Mutating a minibinder against the lipoprotein LolB

The target was LolB from Betaproteobacteria, an outer-membrane lipoprotein that helps deliver other lipoproteins to that membrane. The site combined several strands, the loops between them and a short helical stretch.

Target sequence: MRRAWLVAGLLALTAGCATLDQSAPVSRPARETIKAFHIEGRIAVRHDSESFSAGIDWRHDAQADEIVVSGPLGQGLARLTADRGSAQLETADQRRYMAADMEGLSEQVFGTRLPVSGLARWVLGRTSSGGAARLDEAGRIAGLAEQGWVIEYLRYENETRDALPELLLARRGGVEVRLIIDHWNLAR

Starting 64-residue minibinder: QELSPAERKALRMAMKYGDSFLMEFMAGGGDEEAFEKVEKKYKKEYKENPEKFGPDFDADFEED

Predicted structure:
């Protein structure tokens, strides 16, 4: 009753596992050379008893940031742009609002000031000061602490040393930020 | 210029209910009274047909 089909079932499972090793690896430049990026994913923010999450499309370089925030079905809700001199929020009904910086805009959208400049460093495993870092068994950054923030790197896109993060968790006081990165696109 | 308190709430509700929430809020005058009316409508719709509104973003936070 329990003999022949059990053996067949085990063989089928092992064959399925072998095919997963054929996933195409992603080749990435060394993280310290990356100067600009495009991230597609989700951001989730908890502040005290309130929480919000949204899809994001984030383009970053040394001069500017552009973040598009989207709703649950992928609808663009807000576009945040900031450079060295100003920050602008444009809502889906094409109204425009100004702020001094991207952190001020993020407060209007997510209800708390997000550390956007910090997040831009942390997605690349960088700190602006003598922050503390912890490495995983593969020699990649697993944790980072700076300026009262604690960042955990919970998942990478693959096992290689230069793989980029797919999931970060940043905490400071009563604020928790989870950044889920579905896609990285690097620009030169 | 900054978003009004009612506009901030509506934008955050649109993260849950979609951009139609924001559009109806603005069409209703974009004030607290408009927010309450649209919120009541969308809370009812969510209870009756939650699958129309996509995944529950709050589930992205694992409790404990």
């Amino acid at each position: 009753m329990r003999r022949a089909w059990l053996v067949a079932g085990l063989l089928a499972l092992t064959a399925g596992c072998a095919t997963l090793d054929q996933s195409a690896p992603v080749s990435r430049p060394a993280r310290e050379t990356i100067k600009a990026f495009h991230i597609e994913g989700r951001i989730a923010v908890r502040h005290d008893s309130e929480s919000f999450s949204a899809g994001i499309d984030w383009r970053h370089d040394a001069q500017a940031d552009e973040i598009v925030v989207s709703g649950p079905l992928g609808q663009g809700l807000a576009r945040l742009t900031a450079d060295r001199g100003s920050a602008q929020l444009e809502t889906a009904d094409q109204r425009r609002y100004m702020a001094a910086d991207m952190e001020g805009l993020s407060e209007q959208v997510f209800g708390t000031r997000l550390p956007v400049s910090g997040l831009a460093r942390w997605v690349l495993g960088r700190t602006s000061s003598g922050g503390a870092a912890r490495l995983d068994e593969a020699g990649r950054i697993a944790g980072l602490a700076e300026q009262g923030w604690v960042i955990e790197y919970l998942r990478y896109e693959n096992e290689t040393r230069d793989a980029l993060p797919e999931l970060l968790l940043a905490r400071r006081g009563g604020v928790e930020v989870r950044l889920i990165i579905d896609h990285w696109n690097l620009a030169r | 210029q900054e978003l009004s308190p009612a506009e901030r709430k509506a934008l955050r509700m649109a993260m849950k209910y979609g951009d139609s929430f924001l559009m109806e809020f603005m069409a209703g005058g974009g004030d607290e009274e408009a927010f309450e009316k649209v919120e009541k409508k969308y809370k009812k719709e969510y209870k009756e047909n939650p699958e129309k509104f996509g995944p529950d973003f709050d589930a992205d936070f694992e409790e404990d």

In the starting model, the binder's N-terminal loop lay along target Tyr97 and Gln108, and its first helix covered target Leu77, Val109 and Phe110. Its second helix met target Gln75 and Asp93, while its fourth reached the strands around target Arg42 and Ser53. All structures and effects described here were computed, and none was confirmed by experiment. Each variant was made from the baseline, meaning the best design up to that point.

The first variant changed glutamate 2 to isoleucine and methionine 26 to glutamine, and the predicted consequence for complex formation was a large gain. Binder Glu2 had only grazed the target, whereas Ile2 rested against target Gln108. Binder Gln26 kept the methionine's contact with target Arg95 and added a hydrogen bond to target Asp93, so an amide probably suited this charged patch better. Binder Phe57 lost a backbone hydrogen bond to target Ser53. Neither mutation could be credited alone, and both entered the baseline.

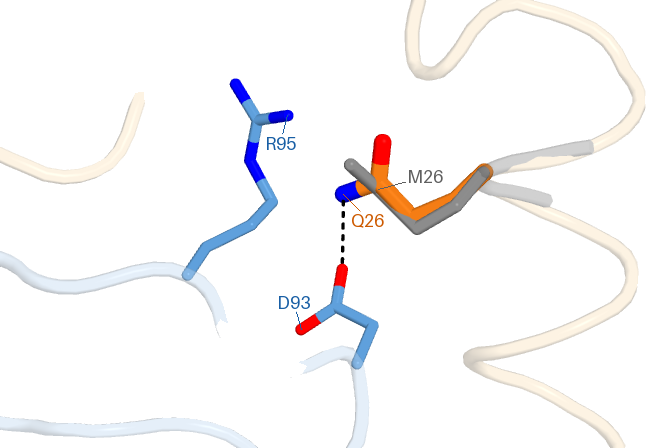
Methionine 26 to glutamine beside target Asp93 and Arg95, with the old side chain gray, the new one orange and target residues blue. Here and below, any dashes link polar atoms that lie close in one sampled model; the discussion ignores those that don't recur across predictions.

With glutamine 1 to isoleucine and aspartate 60 to tyrosine, predicted binding deteriorated against the baseline. Binder Ile1 leaned on target Tyr97 but gave up the backbone pairing with target Met98. Binder Tyr60 reached target Ile180 and Arg178 at the expense of a salt bridge to target Arg42, and binder Arg12 lost hydrogen bonds to the target backbone. The new contacts apparently did not repay these polar losses, and the pair was dropped.

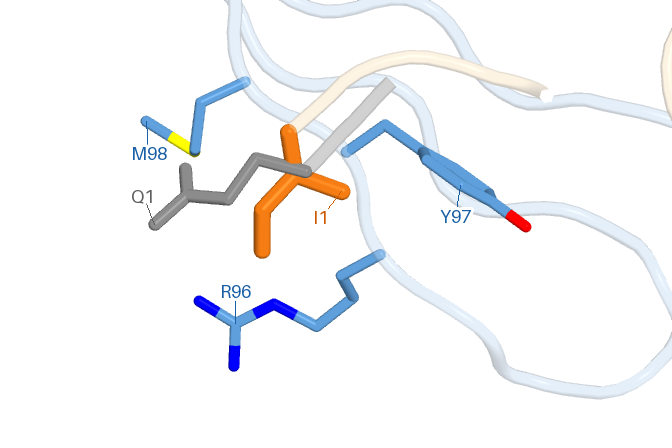
Glutamine 1 to isoleucine, with target Arg96, Tyr97 and Met98.

Under leucine 3 to methionine and arginine 8 to glutamine, modelled binding was better. Binder Met3 occupied the leucine's place against target Leu89, Tyr97 and Gln108. Binder Gln8 settled onto target Gln108, which the arginine had scarcely reached. Binder Arg12 and Met15 also gained contact with target Phe110 and Ser53, respectively, suggesting a more snugly seated first helix. Both mutations were carried forward.

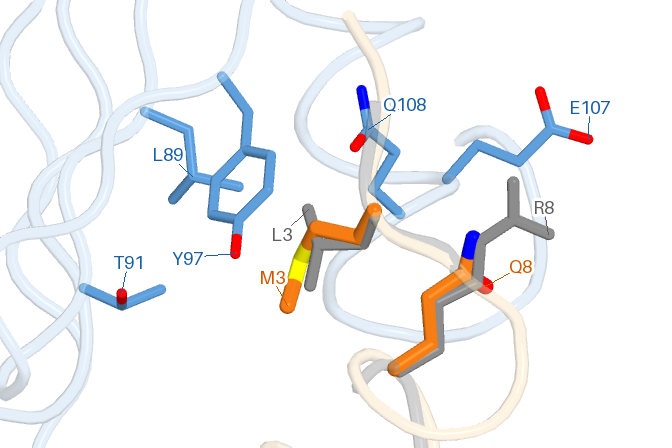
Leucine 3 to methionine and arginine 8 to glutamine, near target Leu89, Tyr97 and Gln108.

For glycine 18 to glutamine with phenylalanine 57 to leucine, the computed effect on complex formation was a loss. Binder Phe57 had spread across target Arg42, Ser53 through Gly55, Gly71 and Pro72, while leucine merely brushed Arg42 and Ser53. Binder position 18 stayed peripheral. The likelier cause was removal of a flat ring from a surface rich in small residues, and neither mutation was kept.

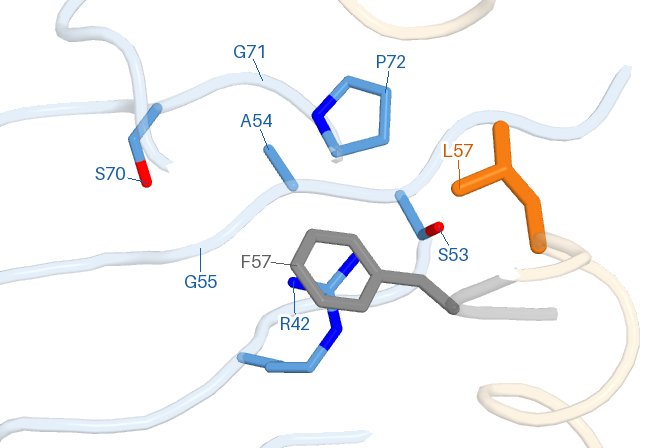
Phenylalanine 57 to leucine, with target Arg42, Ser53, Gly55 and Pro72.

With aspartate 19 to lysine and glutamate 62 to aspartate, predicted binding held steady. Binder Lys19 stayed on target Gln75 despite the reversed charge and extended to target Ala92, while binder Asp62 only skimmed target Arg178. Gains and losses elsewhere seemed to cancel, and the baseline stood.

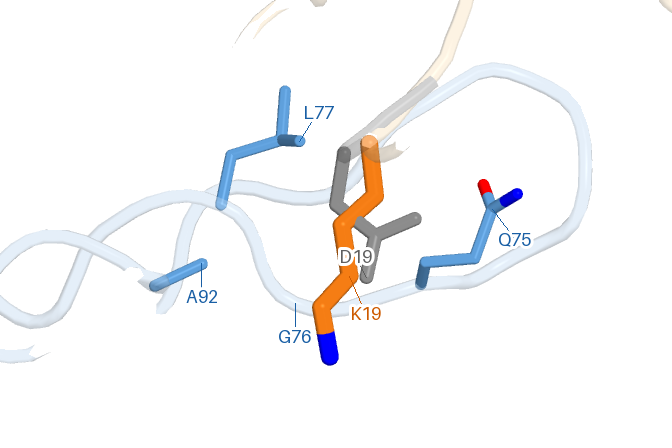
Aspartate 19 to lysine, beside target Gln75 and Ala92.

Under methionine 15 to phenylalanine and phenylalanine 57 to tryptophan, binding was predicted to be worse. Binder Trp57 covered the same residues as before. Binder Phe15 picked up target Phe52 and Val69 but left Ser53 and Phe110, and binder Arg12 also came off target Phe110. A rigid ring may have fitted this hydrophobic patch less well than flexible methionine, although the tryptophan could have contributed. Both were discarded.

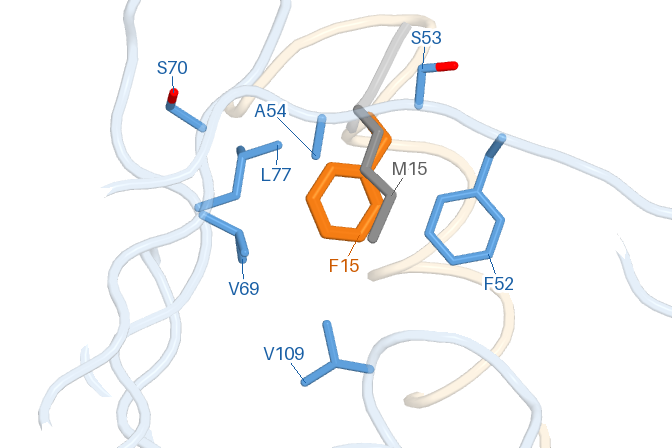
Methionine 15 to phenylalanine, among target Phe52, Val69, Leu77 and Val109.

Changing valine 38 to threonine and glutamate 62 to aspartate made no appreciable difference to predicted complex formation. Neither binder position had a stable contact with the target before or after, which probably explained the indifference. The baseline was retained.

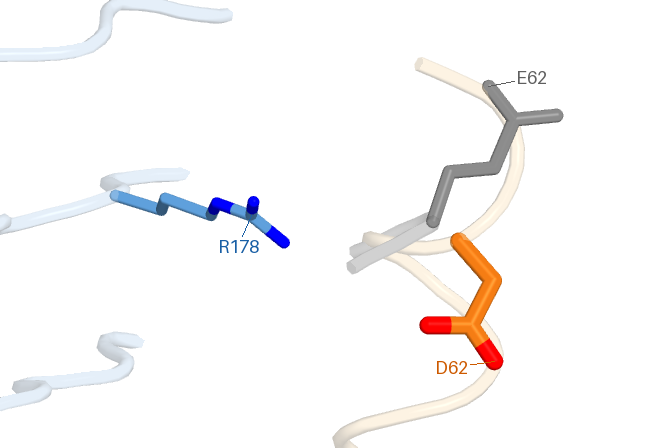
Glutamate 62 to aspartate, with target Arg178.

With lysine 9 to arginine and alanine 14 to serine, computed binding stayed level with the baseline. Binder position 9 remained off the interface, and Ser14, still small, sat on target Leu77 as alanine had. Some contacts of the binder's fourth helix shifted without evident cost. Neither mutation was adopted.

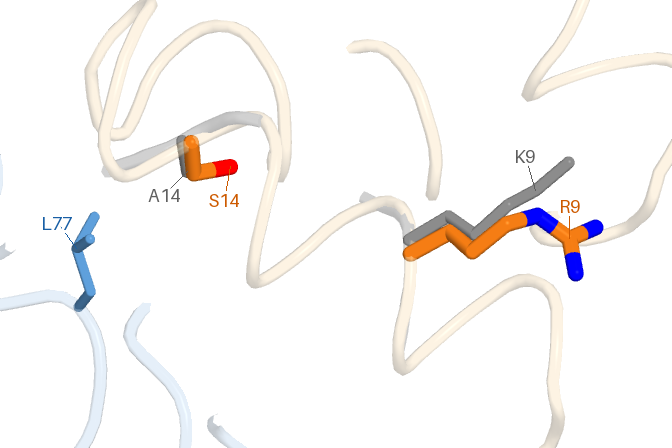
Alanine 14 to serine and lysine 9 to arginine, with target Leu77.

Under glutamine 1 to glutamate and phenylalanine 61 to isoleucine, predicted binding was essentially unaffected. Binder Glu1 preserved the backbone pairing with target Met98. Binder Ile61 lost target Ile43 but held Ala44, Arg178 and Ile180, adding a backbone hydrogen bond to that arginine. Even with a new salt bridge from binder Glu62 to target Arg46, the variant did not displace the baseline.

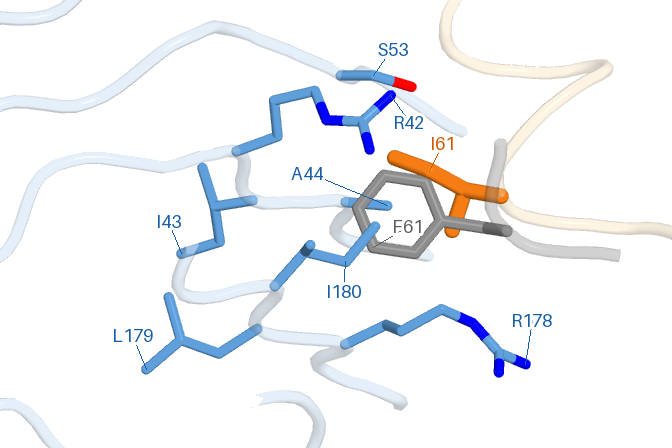
Phenylalanine 61 to isoleucine, near target Ile43, Ala44, Arg178 and Ile180.

For arginine 12 to alanine with glutamate 62 to methionine, the modelled result was a loss in complex formation. Binder Arg12 had lain against target Phe52, Val109 and Phe110 while hydrogen bonding to the backbone of target Glu107, Gln108 and Val109. Alanine kept only the Phe52 contact, and binder Met62 hardly engaged the target. Losing the arginine's reach and hydrogen bond donors was the probable cause, and the pair was rejected.

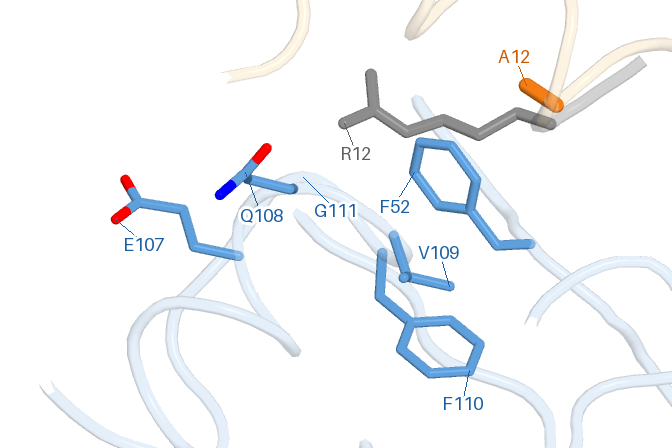
Arginine 12 to alanine, with target Phe52 and Glu107 through Gly111.

With alanine 14 to leucine and aspartate 19 to methionine, predicted binding deteriorated sharply. In the baseline, binder Ala14 had rested on target Leu77 and binder Asp19 on target Gln75. The variant could not be placed reliably on the target, so there were no new contacts to interpret. Crowding by leucine was one possible cause. The baseline stayed.

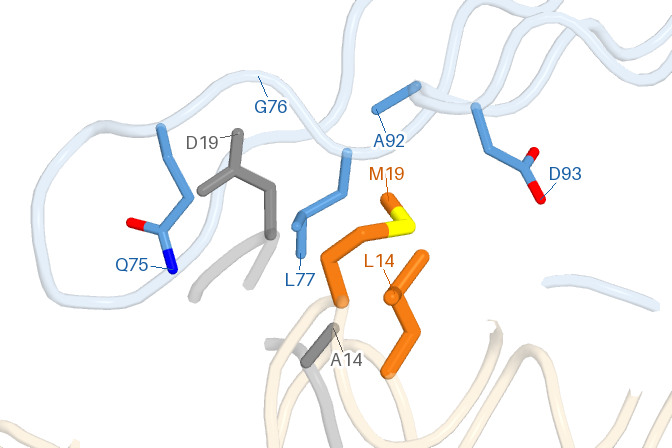
Alanine 14 to leucine and aspartate 19 to methionine, with target Gln75, Leu77 and Ala92.

Under aspartate 19 to glutamate and methionine 23 to alanine, expected binding was about the same. Binder Ala23 no longer reached target Ala92 and Asp93, but the longer binder Glu19 touched Ala92 as well as target Gln75. Either the methionine contributed little or the glutamate compensated for it. Neither change was carried forward.

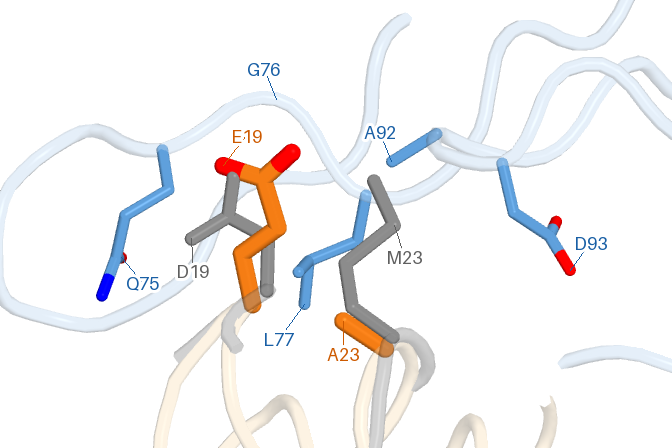
Aspartate 19 to glutamate and methionine 23 to alanine, near target Gln75, Ala92 and Asp93.

Mutating phenylalanine 61 to leucine and glutamate 63 to leucine made no real difference to computed complex formation. Binder Leu61 still covered target Ile43, Ala44 and Ile180, and binder Leu63 made fuller contact with target Arg178 than glutamate had. An aliphatic side chain thus seemed adequate at binder position 61, though the baseline remained in place.

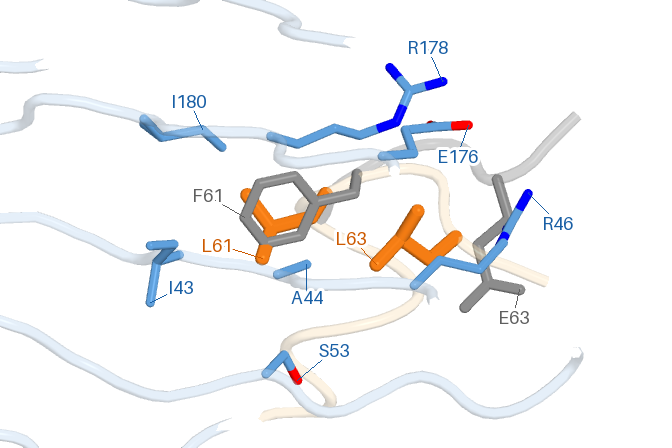
Phenylalanine 61 to leucine and glutamate 63 to leucine, with target Ile43, Ala44, Arg178 and Ile180.

With glutamine 1 to serine and phenylalanine 61 to leucine, modelled binding held steady. Binder Ser1 maintained the hydrogen bond to target Met98, as a main-chain interaction would allow. Binder Leu61 this time rested only on target Ala44 and Arg178, and that smaller footprint apparently sufficed. The baseline was unchanged.

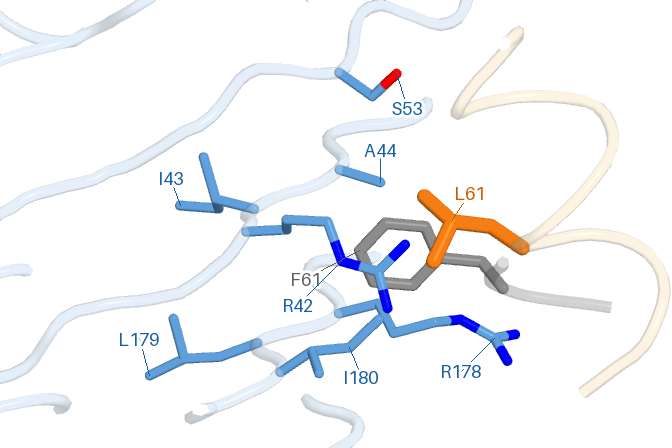
Phenylalanine 61 to leucine, beside target Ala44, Arg178 and Ile180.

Under alanine 14 to leucine and lysine 16 to phenylalanine, predicted binding was far worse. Binder Lys16 had only glanced off target Pro72, while binder Ala14 had sat directly on target Leu77. No dependable bound arrangement emerged, and the variant was dropped. Both variants containing binder Leu14 had now fared this way, which pointed to a lack of room there, although that mutation was never tested alone.

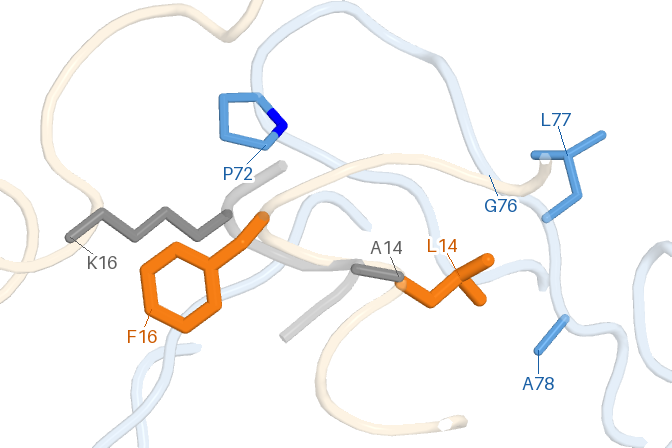
Alanine 14 to leucine and lysine 16 to phenylalanine, with target Pro72, Gly76, Leu77 and Ala78.

The best design overall was therefore the third variant, carrying glutamate 2 to isoleucine, leucine 3 to methionine, arginine 8 to glutamine and methionine 26 to glutamine. Its predicted binding was far better than that of the starting design, and its interface was modelled with confidence.

Final sequence: QIMSPAEQKALRMAMKYGDSFLMEFQAGGGDEEAFEKVEKKYKKEYKENPEKFGPDFDADFEED

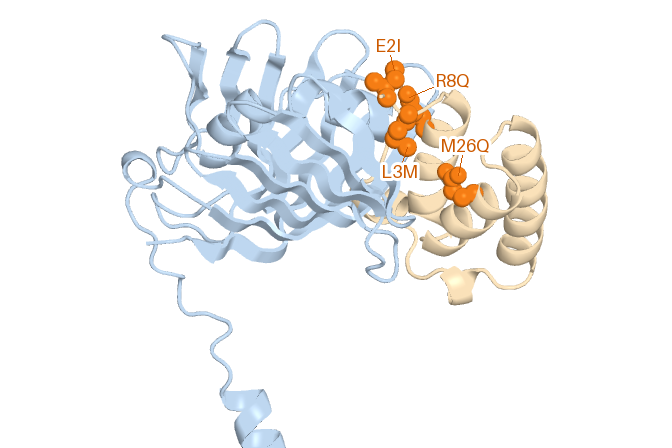
The whole final complex, with the target pale blue, the binder pale orange and the side chains that differ from the start as orange spheres.

Taken together, the predictions favored a binder whose first helix sat closely on the patch around target Leu77, Val109 and Phe110. On the binder, that meant hydrophobic Leu11, which was never varied, a flexible methionine at 15, a small alanine or serine at 14, and an arginine at 12 to hydrogen bond with the target backbone. Around this core they favored binder Ile2, Met3 and Gln8 against target Gln108, and polar Gln26 facing target Asp93 and Arg95, although these gains came only in pairs.

In the binder's fourth helix, the predictions favored phenylalanine at 57, aspartate at 60 near target Arg42, and a hydrophobic residue, aromatic or aliphatic, at 61. Binder position 1 tolerated the polar residues that kept its backbone paired with target Met98, and position 19 accepted either charge. The changes to avoid, each inferred from paired mutations, were isoleucine at binder position 1, truncation at 12, a ring at 15, loss of the ring at 57, tyrosine at 60 and, above all, added bulk such as leucine at 14.